The chemical problem on the transcription factor Pcc1 from Spizellomycetales was to cover a largely helical surface where greasy side chains lie among polar and charged ones. A binder had to bury the former without stranding the latter away from water. The effects on binding described here were assessed from modelled complexes, so both structures and outcomes were computed rather than measured.

Target: MSTLAHTVTINIPFPDTRLATIAQQVLSVDKELKAAECQKEMNVEGTSLVVTIRGVSVRVVRTAVSSFLDFAGLVVNTMEAFGEDEPR

Starting nanobody: QVQLQESGGGLVQAGGSLRLSCAASGSTSSILSMGWYRQAPGKEREFVAGIFFNGFPEYADSVKGRFTISRDNDTVYLQMNSLKPEDTAVYYCAAVLPARGGRREVDEYWGQGTQVTVSS

Numbering is sequential along each chain, not an antibody scheme. Each design was compared with the template, meaning the best design up to that point.

## Design 1: S33E+A94V

Taken together, S33E+A94V appeared to favor binding in the prediction. In CDR1, S33 had touched target F82, and the longer glutamate reached T78 as well. In CDR3, valine met F82 where alanine had made no steady contact. Enclosing that ring more fully may have helped, although binder F52 lost both target residues and neither mutation was tested alone. This became the template.

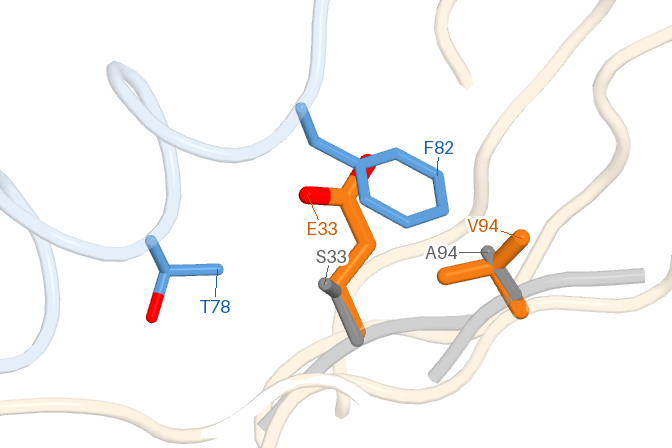
S33E+A94V beside target T78 and F82, with old side chains gray, new ones orange and target residues blue. In every panel, a dashed line is a polar contact in that particular model; a bond that most other predictions lack is treated as absent in the text.

## Design 2: F56T+V94Y+V96D+V106Q

With F56T+V94Y+V96D+V106Q, predicted affinity fell sharply. No reliable complex emerged, so the new contacts were unknown. In the template, F56 had rested against target I22 and Q25, and the three CDR3 valines had covered N77, T78 and F82. Putting a charge beside F82 was one plausible liability among several.

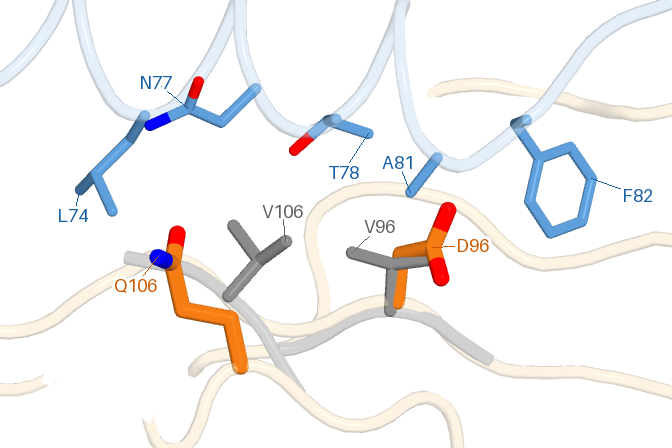
V96D and V106Q laid onto the template's pose, near target N77, T78 and F82.

## Design 3: F53D+N54L

Against the template, F53D+N54L lost heavily on predicted affinity. In CDR2, F53 had covered target V26, V29 and F71, a greasy patch that aspartate failed to engage. Leucine at 54 kept V29 but gave up V26 and the asparagine's hydrogen bond to the Q25 backbone. Either loss could have been costly.

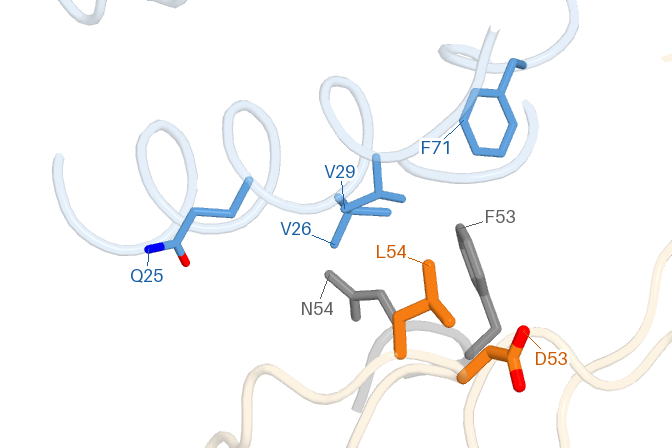
F53D+N54L with target Q25, V26, V29 and F71.

## Design 4: G50A+E108I

G50A+E108I came out as a likely looser binder in the model. Alanine in CDR2 made fuller contact with target F82 than glycine had. Isoleucine in CDR3 still touched A81 and lay against R88, but could not form the glutamate's salt bridge to that arginine. The missing charge pair or crowding near F82 might have been responsible.

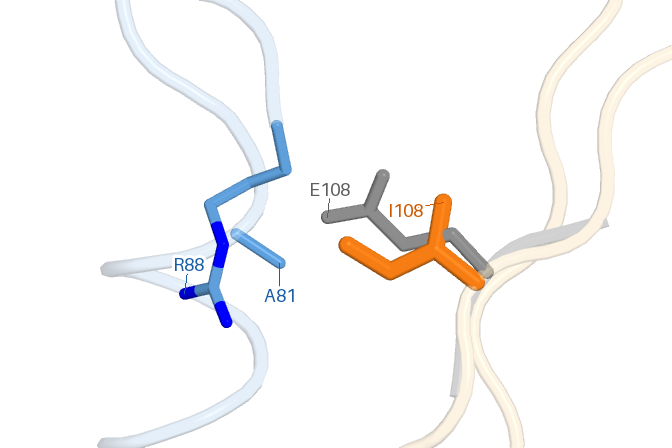
E108I beside target A81 and R88.

## Design 5: L32Y+Y59N+V94F+V96Y

Upon L32Y+Y59N+V94F+V96Y, the complex was predicted to form far less readily, and no dependable binding mode was found. Binder L32, V94 and V96 had lined the target from L74 through T78 to F82, while Y59 only grazed E84. Aromatic rings may have been too bulky for the space those aliphatic residues occupied.

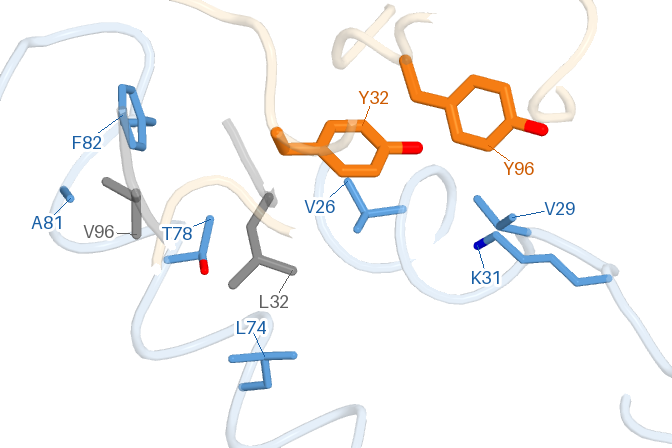
L32Y and V96Y near target L74, T78, A81 and F82.

## Design 6: E58T

Taken on its own, E58T appeared to strengthen predicted binding. This CDR2 glutamate had only brushed target R18 and F82 in the template. Threonine settled against I22 and hydrogen-bonded to E84, plausibly because it offers both a methyl group and a hydroxyl, with no negative charge to repel E84. Framework Y37 also regained a hydrogen bond to the F82 backbone that design 1 had lost. E58T joined the template.

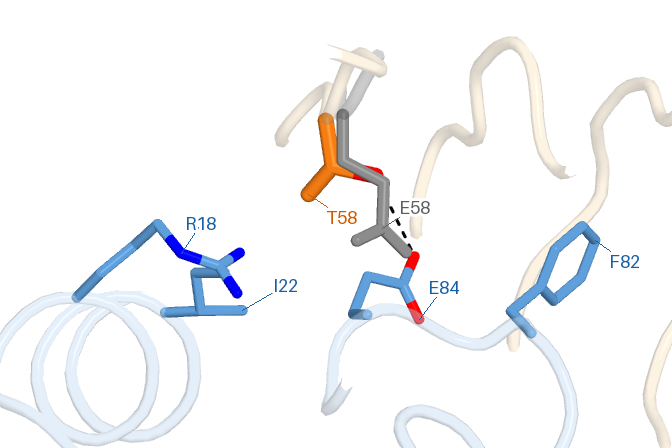
E58T among target R18, I22, F82 and E84.

## Design 7: E108R

With E108R, predicted affinity stayed about where it was. The glutamate had touched target A81 but, in this template, no longer paired with R88. Arginine hydrogen-bonded to the A81 backbone instead. The position evidently tolerated either charge, and the template was unchanged.

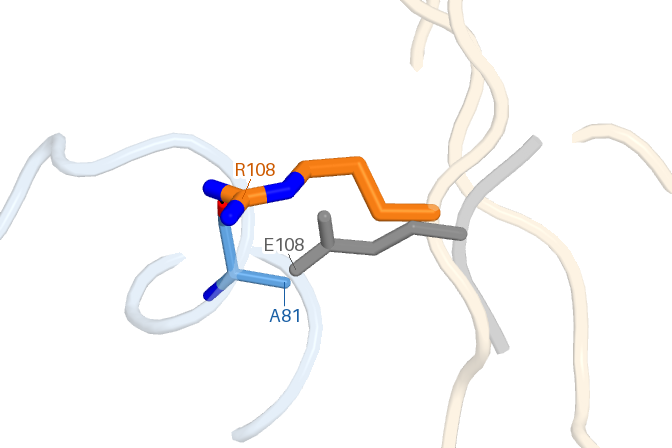
E108R next to target A81.

## Design 8: T28I

Against the template, T28I roughly tied on predicted affinity. Neither side chain at this CDR1 position held a contact with the target, so the extra hydrophobic surface presumably had nothing to bury against. It was not kept.

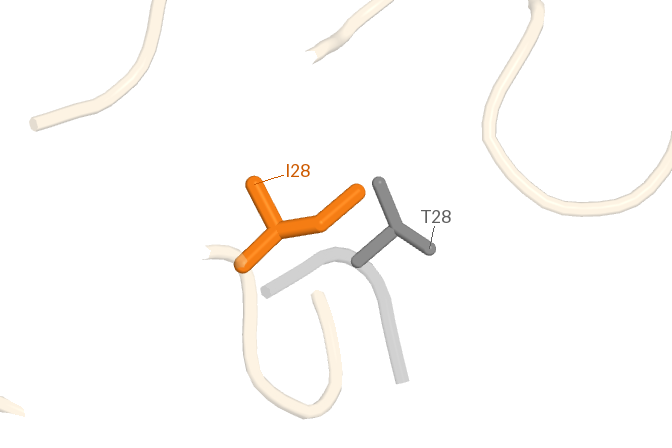
T28I, with no target residue close enough to be drawn.

## Design 9: T28I+F56Y

T28I+F56Y was modelled as about on par with the template. I28 again stayed clear of the target. Tyrosine in CDR2 preserved the ring's contacts with target I22 and Q25 and added V26, while binder P98 and E108 lost L74 and A81, respectively. The hydroxyl seemed to be accommodated without benefit, and the template stood.

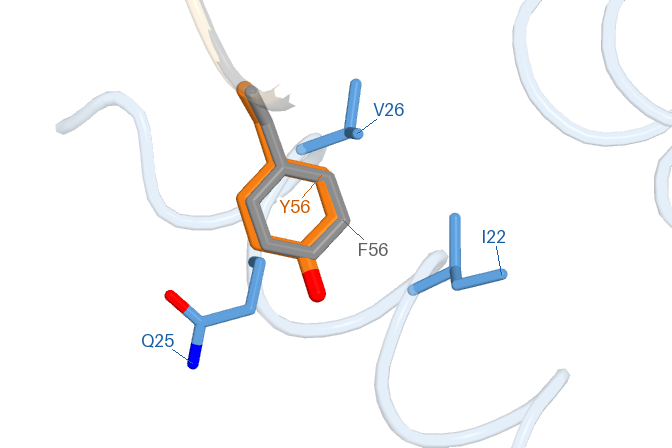
F56Y against target I22, Q25 and V26.

## Design 10: L32M

Upon L32M, the complex was predicted to form about as readily. Methionine in CDR1 retained leucine's contacts with target L74 and T78 and also reached V75. One flexible, greasy side chain apparently served as well as the other, and leucine stayed.

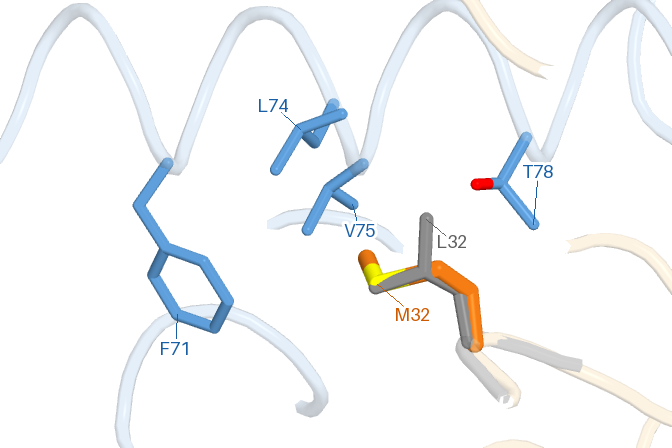
L32M near target F71, L74, V75 and T78.

## Design 11: M34G+G35M+F56L+R103L

As a set, M34G+G35M+F56L+R103L appeared strongly to disfavor binding in the prediction. In CDR1, position 34 lost its marginal touch on target F82, while M35 pressed against the ring and binder V94 lost it. L56 kept target I22 and Q25, but leucine at 103 gave up a CDR3 salt bridge to D70. That loss was a suspect, as was damage to the fold, since position 34 usually faces a nanobody's core.

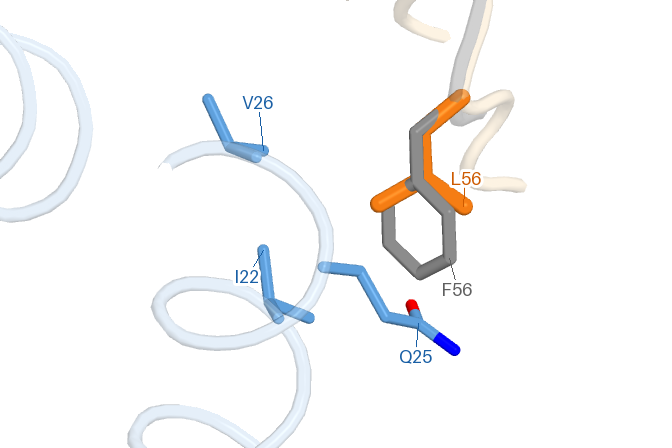
F56L beside target I22, Q25 and V26.

## Design 12: V106S

With V106S, predicted affinity dropped steeply. The CDR3 valine had lain against target N77, whereas serine only skimmed N77 and A81. Binder R104 also lost target L69, and F53 lost V29. Although its partner was polar, valine seemed to supply shape and nonpolar bulk that serine lacked, perhaps bracing the loop as well.

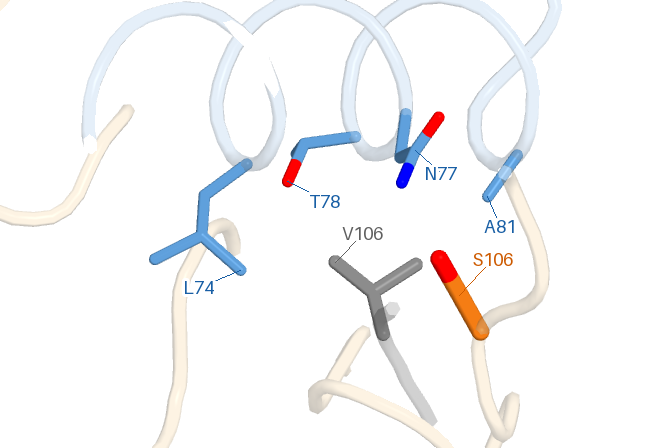
V106S near target N77, T78 and A81.

## Design 13: F56Y+P57I+R104W+E108R

Against the template, F56Y+P57I+R104W+E108R won on predicted affinity. Y56 added target V26 and R108 bonded to the A81 backbone, as in earlier ties, while position 57 remained out of contact. In CDR3, tryptophan gave up R104's salt bridge to target D70, but lay over D70 and G73, hydrogen-bonded to the L69 backbone and kept the main-chain bond to N77.

Glycine leaves an open spot on a helix that suits a broad ring, making W104 an appealing explanation. However, an indirect effect of P57I or of the combination could not be excluded. All four mutations entered the template.

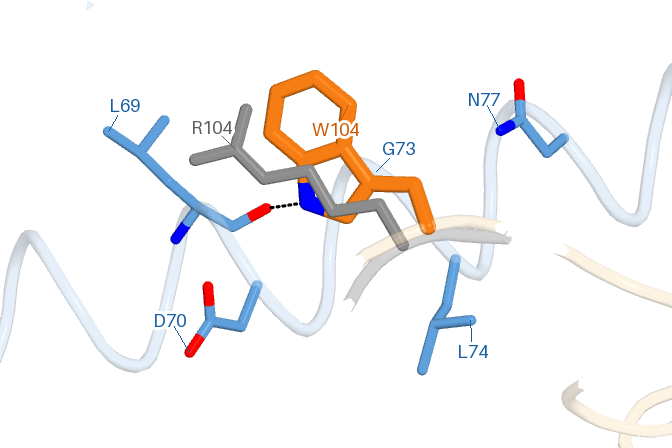
R104W with target L69, D70, G73 and N77.

## Design 14: L32R+M34G+F52Y+W104F

L32R+M34G+F52Y+W104F was predicted to bind much more loosely. R32 lost leucine's contact with target T78. F104 retained G73 and N77 but lost D70 and, lacking the indole NH, the bond to L69. Y52 kept I22, V26 and M79, and added T78, F82 and a hydrogen bond to E84, so gains there did not rescue the design. G34 still only grazed F82 but may have weakened the core.

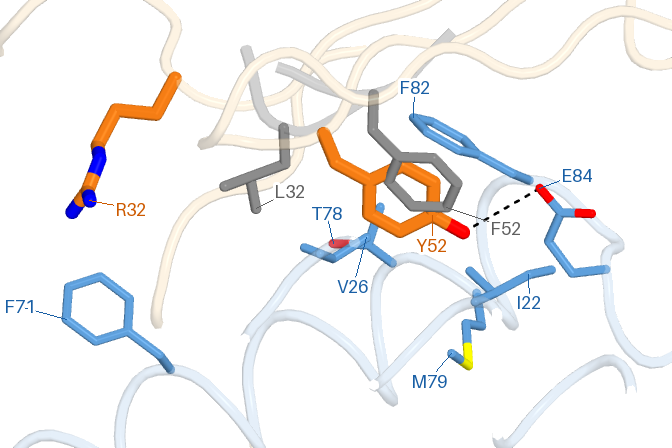
F52Y and L32R near target I22, V26, T78, M79, F82 and E84.

## Design 15: E33K+Y56F+W104G+R108K

Upon E33K+Y56F+W104G+R108K, the complex was predicted to form less readily. K33 turned a like-charge encounter with target E84 into a salt bridge, and F56 and K108 preserved their predecessors' contacts. G104, however, kept only the main-chain bond to N77. Uncovering D70 and G73 and losing the L69 bond may have outweighed the new charge pair, though framework F47 also lost E84 and R88.

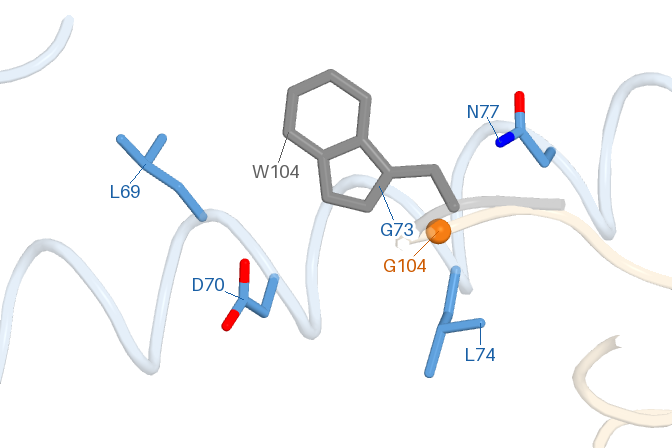
W104G beside target L69, D70, G73 and N77.

## Design 16: L32S+E33V+M34F+V106Q

Taken together, L32S+E33V+M34F+V106Q appeared very unfavorable for predicted binding, and the complex could not be modelled with confidence. The mutations replaced CDR1 residues facing target T78, F82 and E84, along with the valine against N77. A polar residue at 106 echoed design 12, but the CDR1 changes could also have contributed.

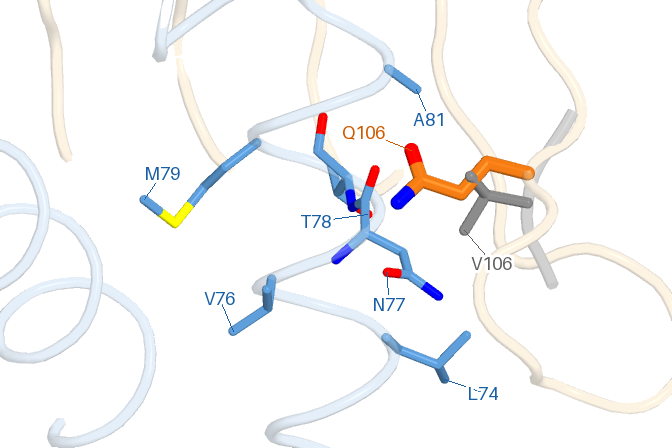
V106Q laid onto the template's pose, near target N77, T78 and A81.

## What the predictions favor

The best was design 13, carrying S33E+F56Y+P57I+E58T+A94V+R104W+E108R. It was predicted to bind far better than the starting nanobody, with a confidently modelled interface.

Final sequence: QVQLQESGGGLVQAGGSLRLSCAASGSTSSILEMGWYRQAPGKEREFVAGIFFNGYITYADSVKGRFTISRDNDTVYLQMNSLKPEDTAVYYCVAVLPARGGRWEVDRYWGQGTQVTVSS

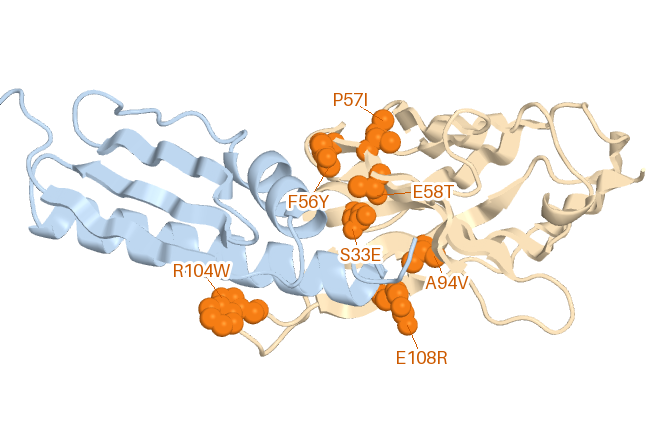
The whole final complex, with the target pale blue, the binder pale orange and side chains that differ from the start as orange spheres.

The predictions favored surrounding target F82 with binder Y37, F47 and compact valines at 94 and 96. They favored aromatics at binder 52, 53 and 56 over the target's I22, V26, F71 and M79, with N54 bonding to the Q25 backbone. Leucine or methionine suited position 32, beside target T78. In CDR3, the preferred arrangement paired R103 with target D70 and laid W104 over G73.

The clearest single-mutation lessons were threonine at 58, between target I22 and E84, and keeping valine at 106 against N77. Position 108 accepted either charge, and 28 made little difference.

The main thing to avoid was serine at 106. Less certainly, since they came in groups, the predictions argued against polar replacements at 32, 53 or 96, aromatics at 94 or 96, glycine at 34, and stripping away R103's charge or W104's indole.